The starting design is a 70-residue, three-helix minibinder set against an iron-containing alcohol dehydrogenase from Bacillales.

Target sequence: MREWLSRTGFGIVHSLSHKSGAIFNIPHGLANALYLPYVIDFNKKADGSRFADIAKMLDLSGNTEDELIDSLTDLLRRLNKSLNLPLSLQEFGVNESEFEKQLDRMAAGAIEDPCTSSNPREVSVEEMKKLYIAAFKGEKVTF

Starting design: DKELVDILIFIVRVIGEALKDYKNGNGDKDSPLYKLLQEAAELQENGGGDDSEKSLIEVMKQMAQFVKSN

Backbone model:
């Protein structure tokens, strides 16, 4: 599992999912699918060429690495939407007041998760909070 | 490239598990997209032969085309 996660670069998908899933009763597979587009945008600074190559392999549109990665994350969001899967924690039904109460605890827990060390990009507790906030609001990760 | 195929396999597994875990996900098992996802899941389970990898990429392209058209 960890060696495979290192090869894919998605360690923090599981890290985010473990803590938020336990707190908000989000099924683990659902949480993984929800966080995946946000984590790709975060990790592109470390793995952007691989994500762009995936987009090219799938014949997705784009003239730049960033455009190709945007096509990939758009594809993933559209797949989730077409399968009636939520695109954000708020859409899943997580209450904003409860999200705010739990944010610091979730981010601290996600930092300590064993899967975090396999992520190709270093992540701070502040960045973990921003990732959770982006996933809650359904907003693009730009950091 | 095997690293890129591993990424595709991760994506397929994550979406497949999401559907299994989430009762309110699209349960229309007759939809073209659901059938394509099932085909992708079977291909990734049958191993990493060159034919399986090419078929997985093609199924993923078909899923991409479907959501682009809808």
């Amino acid at each position: 599992m960890r060696e495979w996660l290192s090869r894919t670069g998605f360690g923090i998908v599981h890290s985010l999912s473990h803590k938020s899933g336990a707190i908000f009763n989000i099924p683990h597979g659902l949480a993984n699918a929800l966080y995946l587009p946000y984590v790709i945008d975060f990790n592109k600074k470390a793995d952007g060429s691989r994500f762009a190559d995936i987009a090219k392999m799938l014949d997705l549109s784009g003239n730049t690495e960033d455009e190709l990665i945007d096509s990939l994350t758009d594809l993933l969001r559209r797949l989730n939407k077409s399968l009636n899967l939520p695109l954000s924690l708020q859409e899943f039904g997580v209450n904003e007041s409860e999200f705010e109460k739990q944010l610091d605890r979730m981010a601290a827990g996600a930092i300590e998760d064993p899967c975090t060390s396999s992520n190709p990009r270093e992540v701070s507790v502040e960045e973990m909070k921003k990732l959770y906030i982006a996933a809650f609001k359904g907003e693009k990760v730009t950091f | 490239d095997k690293e890129l195929v591993d990424i595709l396999i991760f994506i397929v597994r994550v979406i497949g598990e999401a559907l299994k875990d989430y009762k309110n996900g699209n349960g229309d098992k007759d939809s073209p997209l659901y059938k394509l996802l099932q085909e992708a899941a079977e291909l990734q389970e049958n191993g990493g032969g060159d034919d399986s990898e090419k078929s997985l990429i093609e199924v993923m392209k078909q899923m991409a085309q479907f959501v682009k058209s809808n």

Every structure and every change in binding here is computed, not measured.

Binder helix 1 lies along a largely hydrophobic surface, with E3 and D6 forming salt bridges to target R50 and R7. The following loop and helix 2 sit around target L83, while helix 3 covers target M57, L58, D59 and L75. Each candidate edits the parent sequence, meaning the best design so far. Residues belong to the binder unless marked as the target's.

## Candidate 1

With D6→E, I11→M and N26→G, predicted affinity for the target is roughly maintained. E6 keeps the salt bridge to target R7, and M11 reaches beyond target L76 to L36 and L72. G26 retains a hydrogen bond to target L83 that needs only backbone atoms. The starting design remains the parent.

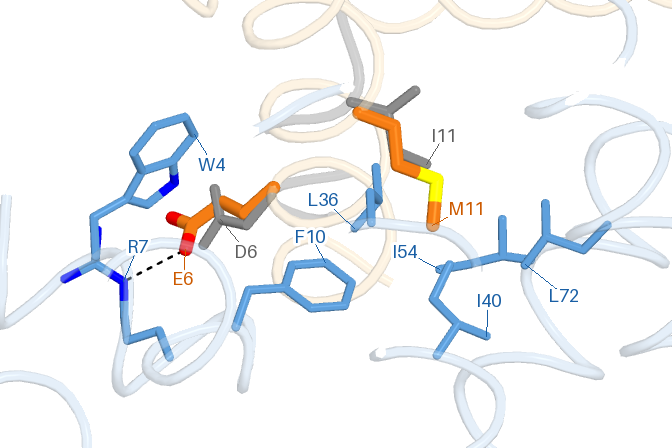
I11→M and D6→E near target R7, L36 and L72, with old side chains gray, new ones orange and target residues blue. Each close-up shows one of several predicted models, with close polar atoms joined by dashes; the description keeps to bonds found in a majority of the models.

## Candidate 2

Our model estimates that E17→D with L33→M diminishes binding. Either acid at position 17 only grazes target G29. In helix 2, L33 touches target L79, S82 and L83, whereas methionine keeps only L79. That loss may contribute, but neither edit is tested alone.

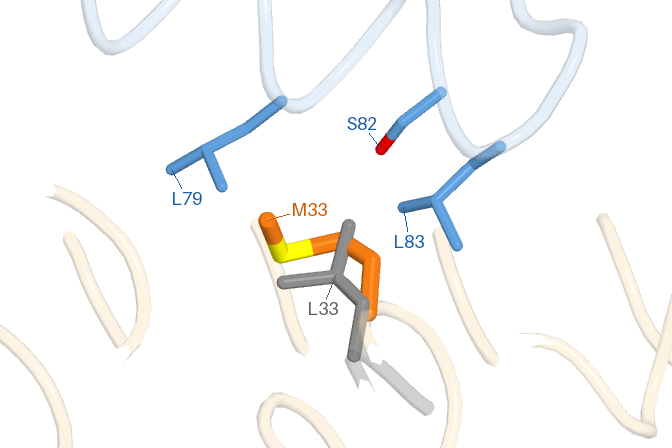
L33→M beside target L79, S82 and L83.

## Candidate 3

Together, D6→E, N26→G and L33→A are computed to be about neutral for binding, and are not kept. E6 leaves target R7, and alanine gives up most of leucine's packing. Y34 and M63 now meet target L83 and L79 respectively, which may compensate.

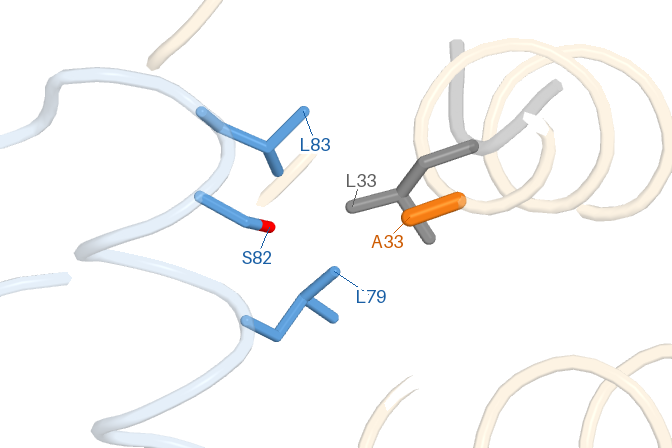
L33→A with target L79, S82 and L83.

## Candidate 4

Predicted affinity (D6→E, V14→T, D51→E): no real departure from the parent sequence, which stays. Threonine, similar in shape to valine, holds target N32 and A33 and adds L36. E6 still pairs with target R7, and position 51 in helix 3 remains off the interface.

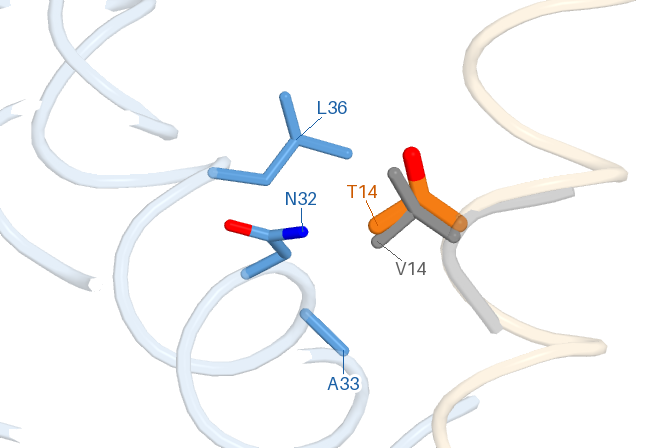
V14→T among target N32, A33 and L36.

## Candidate 5

Against the parent sequence, I57→R, M60→Y and K68→A are predicted to make a far poorer binder. In the parent's helix 3, I57 and M60 rest on target M57 and L58, and K68 brushes target R78. The variant cannot be placed reliably, so its contacts offer no explanation. Added charge and bulk may suit this hydrophobic patch poorly.

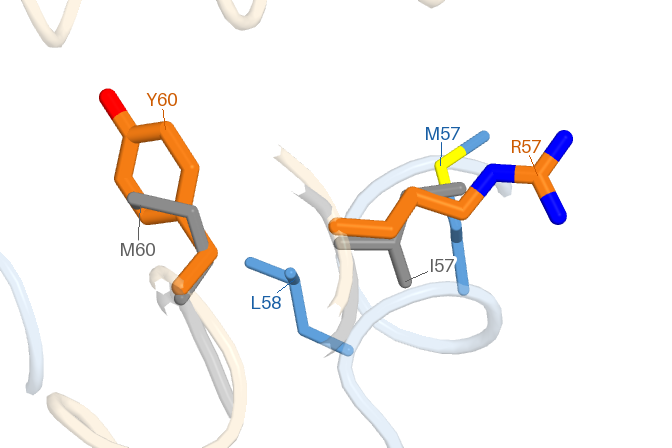
I57→R and M60→Y with target M57 and L58.

## Candidate 6

For L4→Q with V14→Y, modelled binding worsens. Q4 loses leucine's contact with target R50. Y14 leaves target A33 and hydrogen-bonds to target H14, while binder F10 loses target L36. Polarity at position 4 or crowding at 14 could outweigh the new bond.

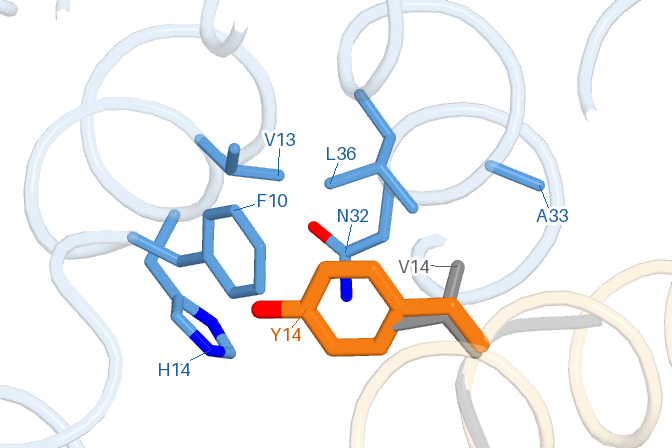
V14→Y near target V13, H14, N32, A33 and L36.

## Candidate 7

With I11→Y, A18→H and L19→V, predicted affinity falls sharply. Y11 hydrogen-bonds to target N80 and the target L76 backbone, and H18 adds target L30. However, the shorter V19 releases target L83 and L85, and I15 loses target L79. The new polar bonds may not repay the lost hydrophobic packing.

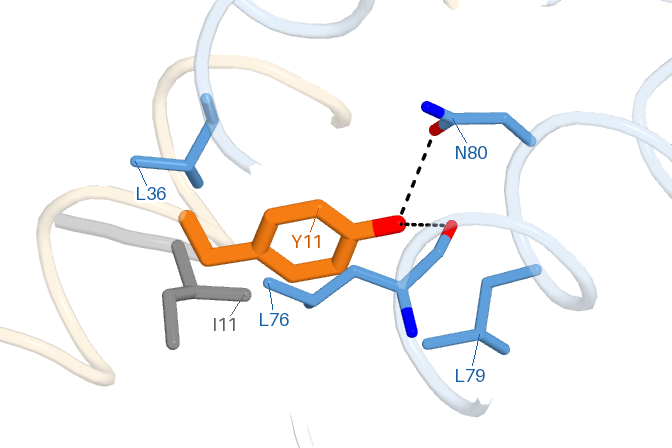
I11→Y among target L36, L76, L79 and N80.

## Candidate 8

Our model estimates that G25→N, I57→L and K61→G greatly diminish binding. L57 still meets target M57, and N25 makes no lasting contact. Glycine removes K61's salt bridge to target D59 and most of its packing on target L58. It also tends to destabilize helices, making it the likeliest cause, though not an isolated one.

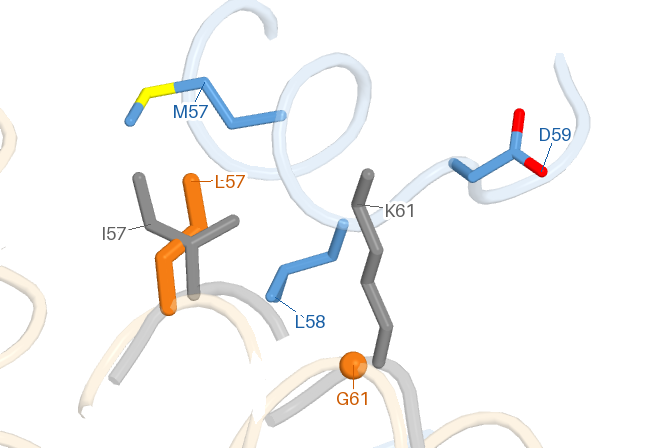
K61→G and I57→L beside target M57, L58 and D59.

## Candidate 9

F10→Y with I11→F is computed to be favorable for binding. In the middle of helix 1, Y10 keeps target W4 and F10, gives up target V13 and L36, and gains a hydrogen bond to target H14. Where I11 touches only target L76, F11 also reaches target F10, L36, I40 and L72. The pair plausibly fills a hydrophobic pocket while satisfying a polar neighbor. Both edits enter the parent sequence.

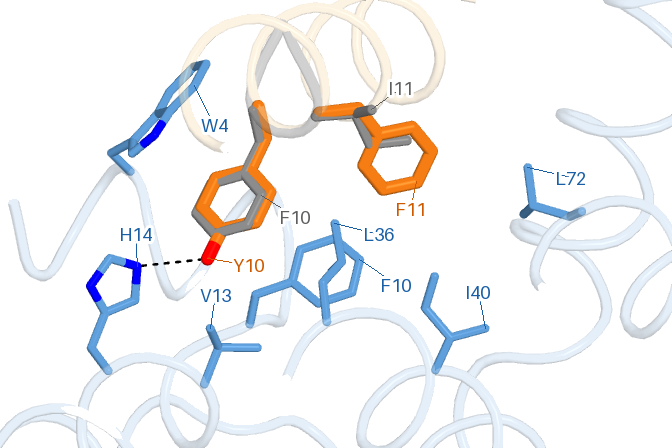
F10→Y and I11→F with target W4, F10, H14, L36, I40 and L72.

## Candidate 10

Predicted affinity (I7→L, I15→S): a decline from the parent sequence. L7 keeps isoleucine's partners, target T8, F10, R50 and I54, but the small, polar S15 loses target L79. This suggests position 15 is responsible, although a subtler misfit at 7 is possible.

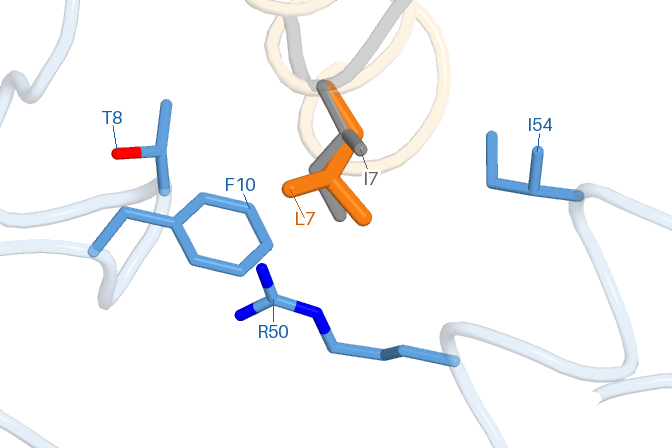
I7→L among target T8, F10, R50 and I54.

## Candidate 11

Against the parent sequence, D6→N and A18→M are predicted to give a poorer binder. Uncharged N6 forfeits the salt bridge to target R7. M18 spreads from target L85 onto target G29, L30, A33 and L83, but I15 and L19 lose target L79 and L85 respectively, perhaps displaced by its bulk.

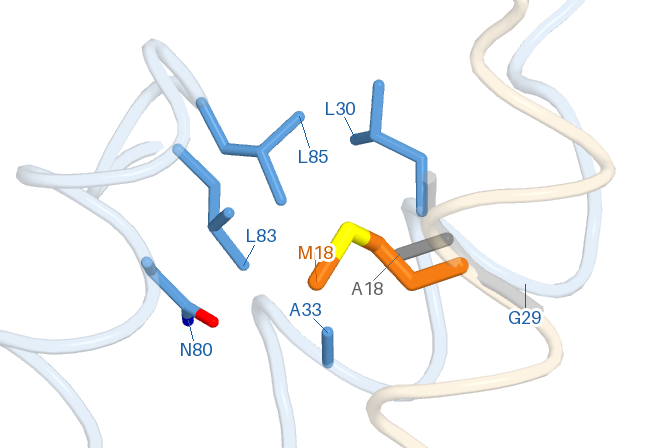
A18→M near target G29, L30, A33, L83 and L85.

## Candidate 12

For D6→E, G25→N and M60→F, modelled binding roughly holds. E6 preserves the contacts with target W4 and R7, F60 takes methionine's place on target L58, and N25 finds no stable partner. The parent sequence is unchanged.

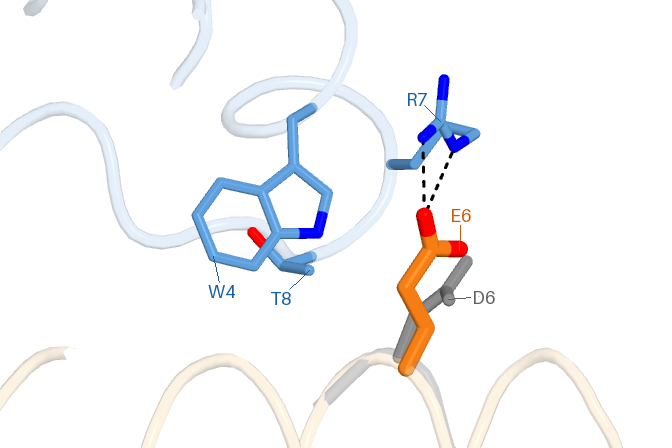
D6→E beside target W4, R7 and T8.

## Candidate 13

With A18→Q and N24→L, predicted affinity decreases. Q18 hydrogen-bonds to the backbone of target G29 and L30, and L24 in the loop reaches target L83. Meanwhile L19 loses target L83 and L85, and D21 its packing on target P27. Again, a larger residue at 18 may gain contacts at its neighbors' expense.

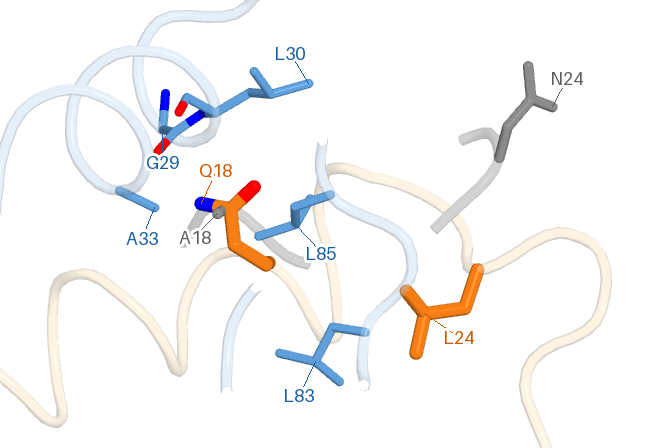
A18→Q and N24→L with target G29, L30, L83 and L85.

## Candidate 14

Our model estimates that F11→V, G25→L and L33→H weaken binding severely. Of the pocket around F11, valine reaches only target L36. H33 keeps target S82 but loses target L79 and L83, and L25 does not engage. Emptying the pocket probably matters, with the helix 2 loss possibly adding to it.

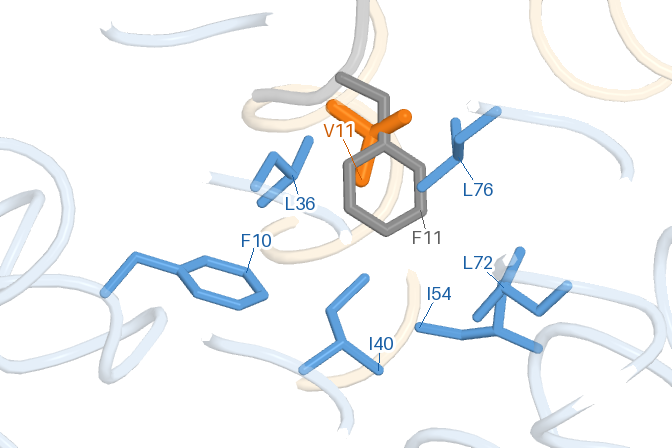
F11→V among target F10, L36, I40, L72 and L76.

## Candidate 15

L8→T with M60→L is computed to be unfavorable for binding. L60 stays on target L58, but T8 trades target I54 and L58 for M57, and nearby L4 and I7 also shed contacts. Threonine may be too short and polar for this part of helix 1.

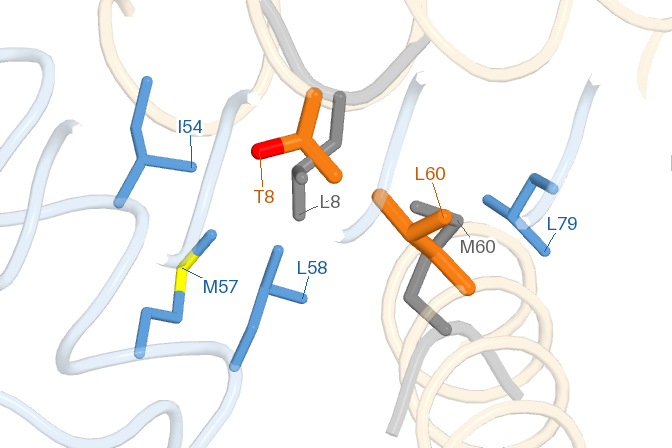
L8→T and M60→L near target I54, M57 and L58.

## Candidate 16

Predicted affinity (I15→M, D21→H): about level with the parent sequence, which stays. Unlike the earlier serine, M15 keeps target L79. H21 still leans on target P27 but drops the hydrogen bond to the target G29 backbone, which appears dispensable in this combination.

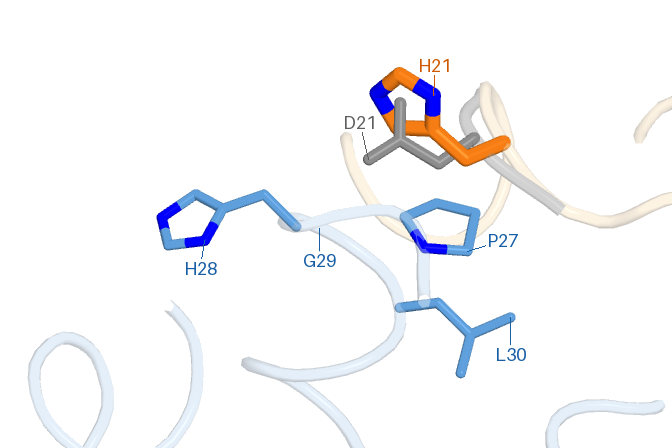
D21→H beside target P27, H28, G29 and L30.

## Candidate 17

Against the parent sequence, A18→H and I57→M are predicted to leave a much poorer binder. H18 adds target L30, but L19 and Y22 lose target L85, and I15 loses target L79. The new methionine only skims target M57, where isoleucine packs. Crowding at 18 would fit earlier results, though either edit could contribute.

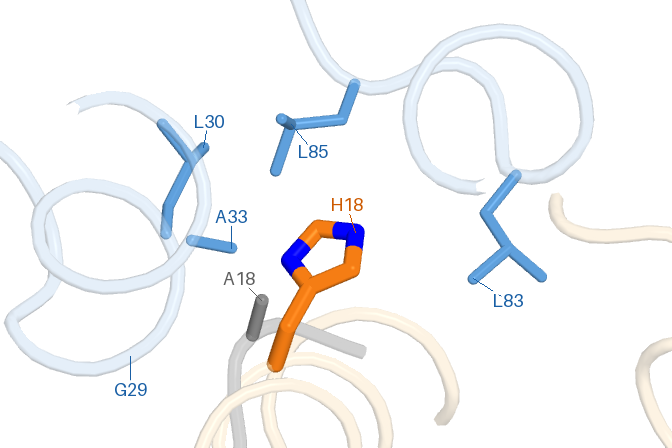
A18→H near target G29, L30, L83 and L85.

## Candidate 18

For D6→E, G25→N and G27→V, modelled binding improves. E6 keeps the salt bridge to target R7. Replacing loop glycines that scarcely engage, N25 hydrogen-bonds with target N84 and the target L83 backbone, and V27 rests against target L83. The N26 backbone also bonds to target N84. D6→E and G25→N bring no predicted gain alongside M60→F in candidate 12, so V27 may help seat the loop, although it is never tested alone. All three edits are kept.

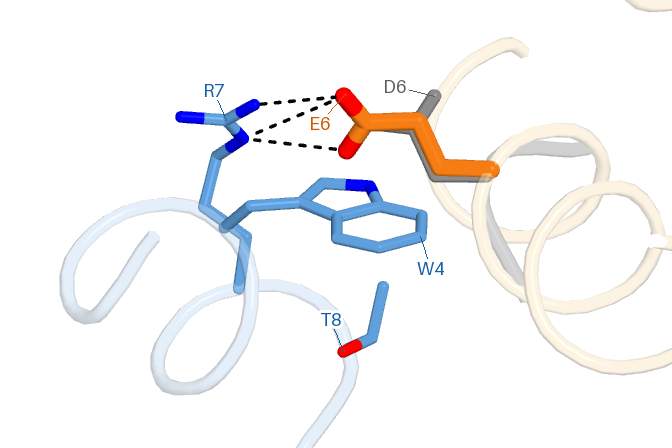
D6→E with target W4, R7 and T8.

## The resulting design

Candidate 18 is the best design overall and is predicted to bind far better than the start. It carries D6→E, F10→Y, I11→F, G25→N and G27→V, and its interface is modelled with confidence.

Final design: DKELVEILIYFVRVIGEALKDYKNNNVDKDSPLYKLLQEAAELQENGGGDDSEKSLIEVMKQMAQFVKSN

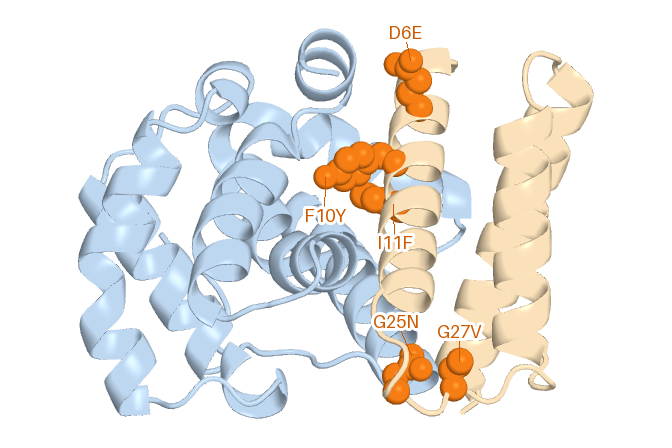
The whole final complex, with the target pale blue, the binder pale orange and side chains that differ from the start as orange spheres.

## What the predictions favor

Because the edits come in groups, preferences at single positions are inferences. Helix 1 carries most of the interface. The predictions favor phenylalanine at 11, in the pocket lined by target F10, L36, I40, L72 and L76, paired with tyrosine at 10 reaching target H14. Around them they favor aliphatic side chains at 4, 7, 8, 15 and 19, a compact residue at 14, alanine at 18 and either acid at 6.

In the loop, they favor N25 together with V27 against target L83 and N84. In helix 3, they favor keeping I57 and a nonpolar residue at 60 over target M57 and L58, with K61 pairing with target D59.

The changes to avoid are those that accompany predicted losses: enlarging position 18, shrinking 11 or 19, putting polar residues at 4, 8 or 15, and placing glycine at 61. On this surface, extra hydrogen bonds appear useful only when the surrounding hydrophobic packing largely survives.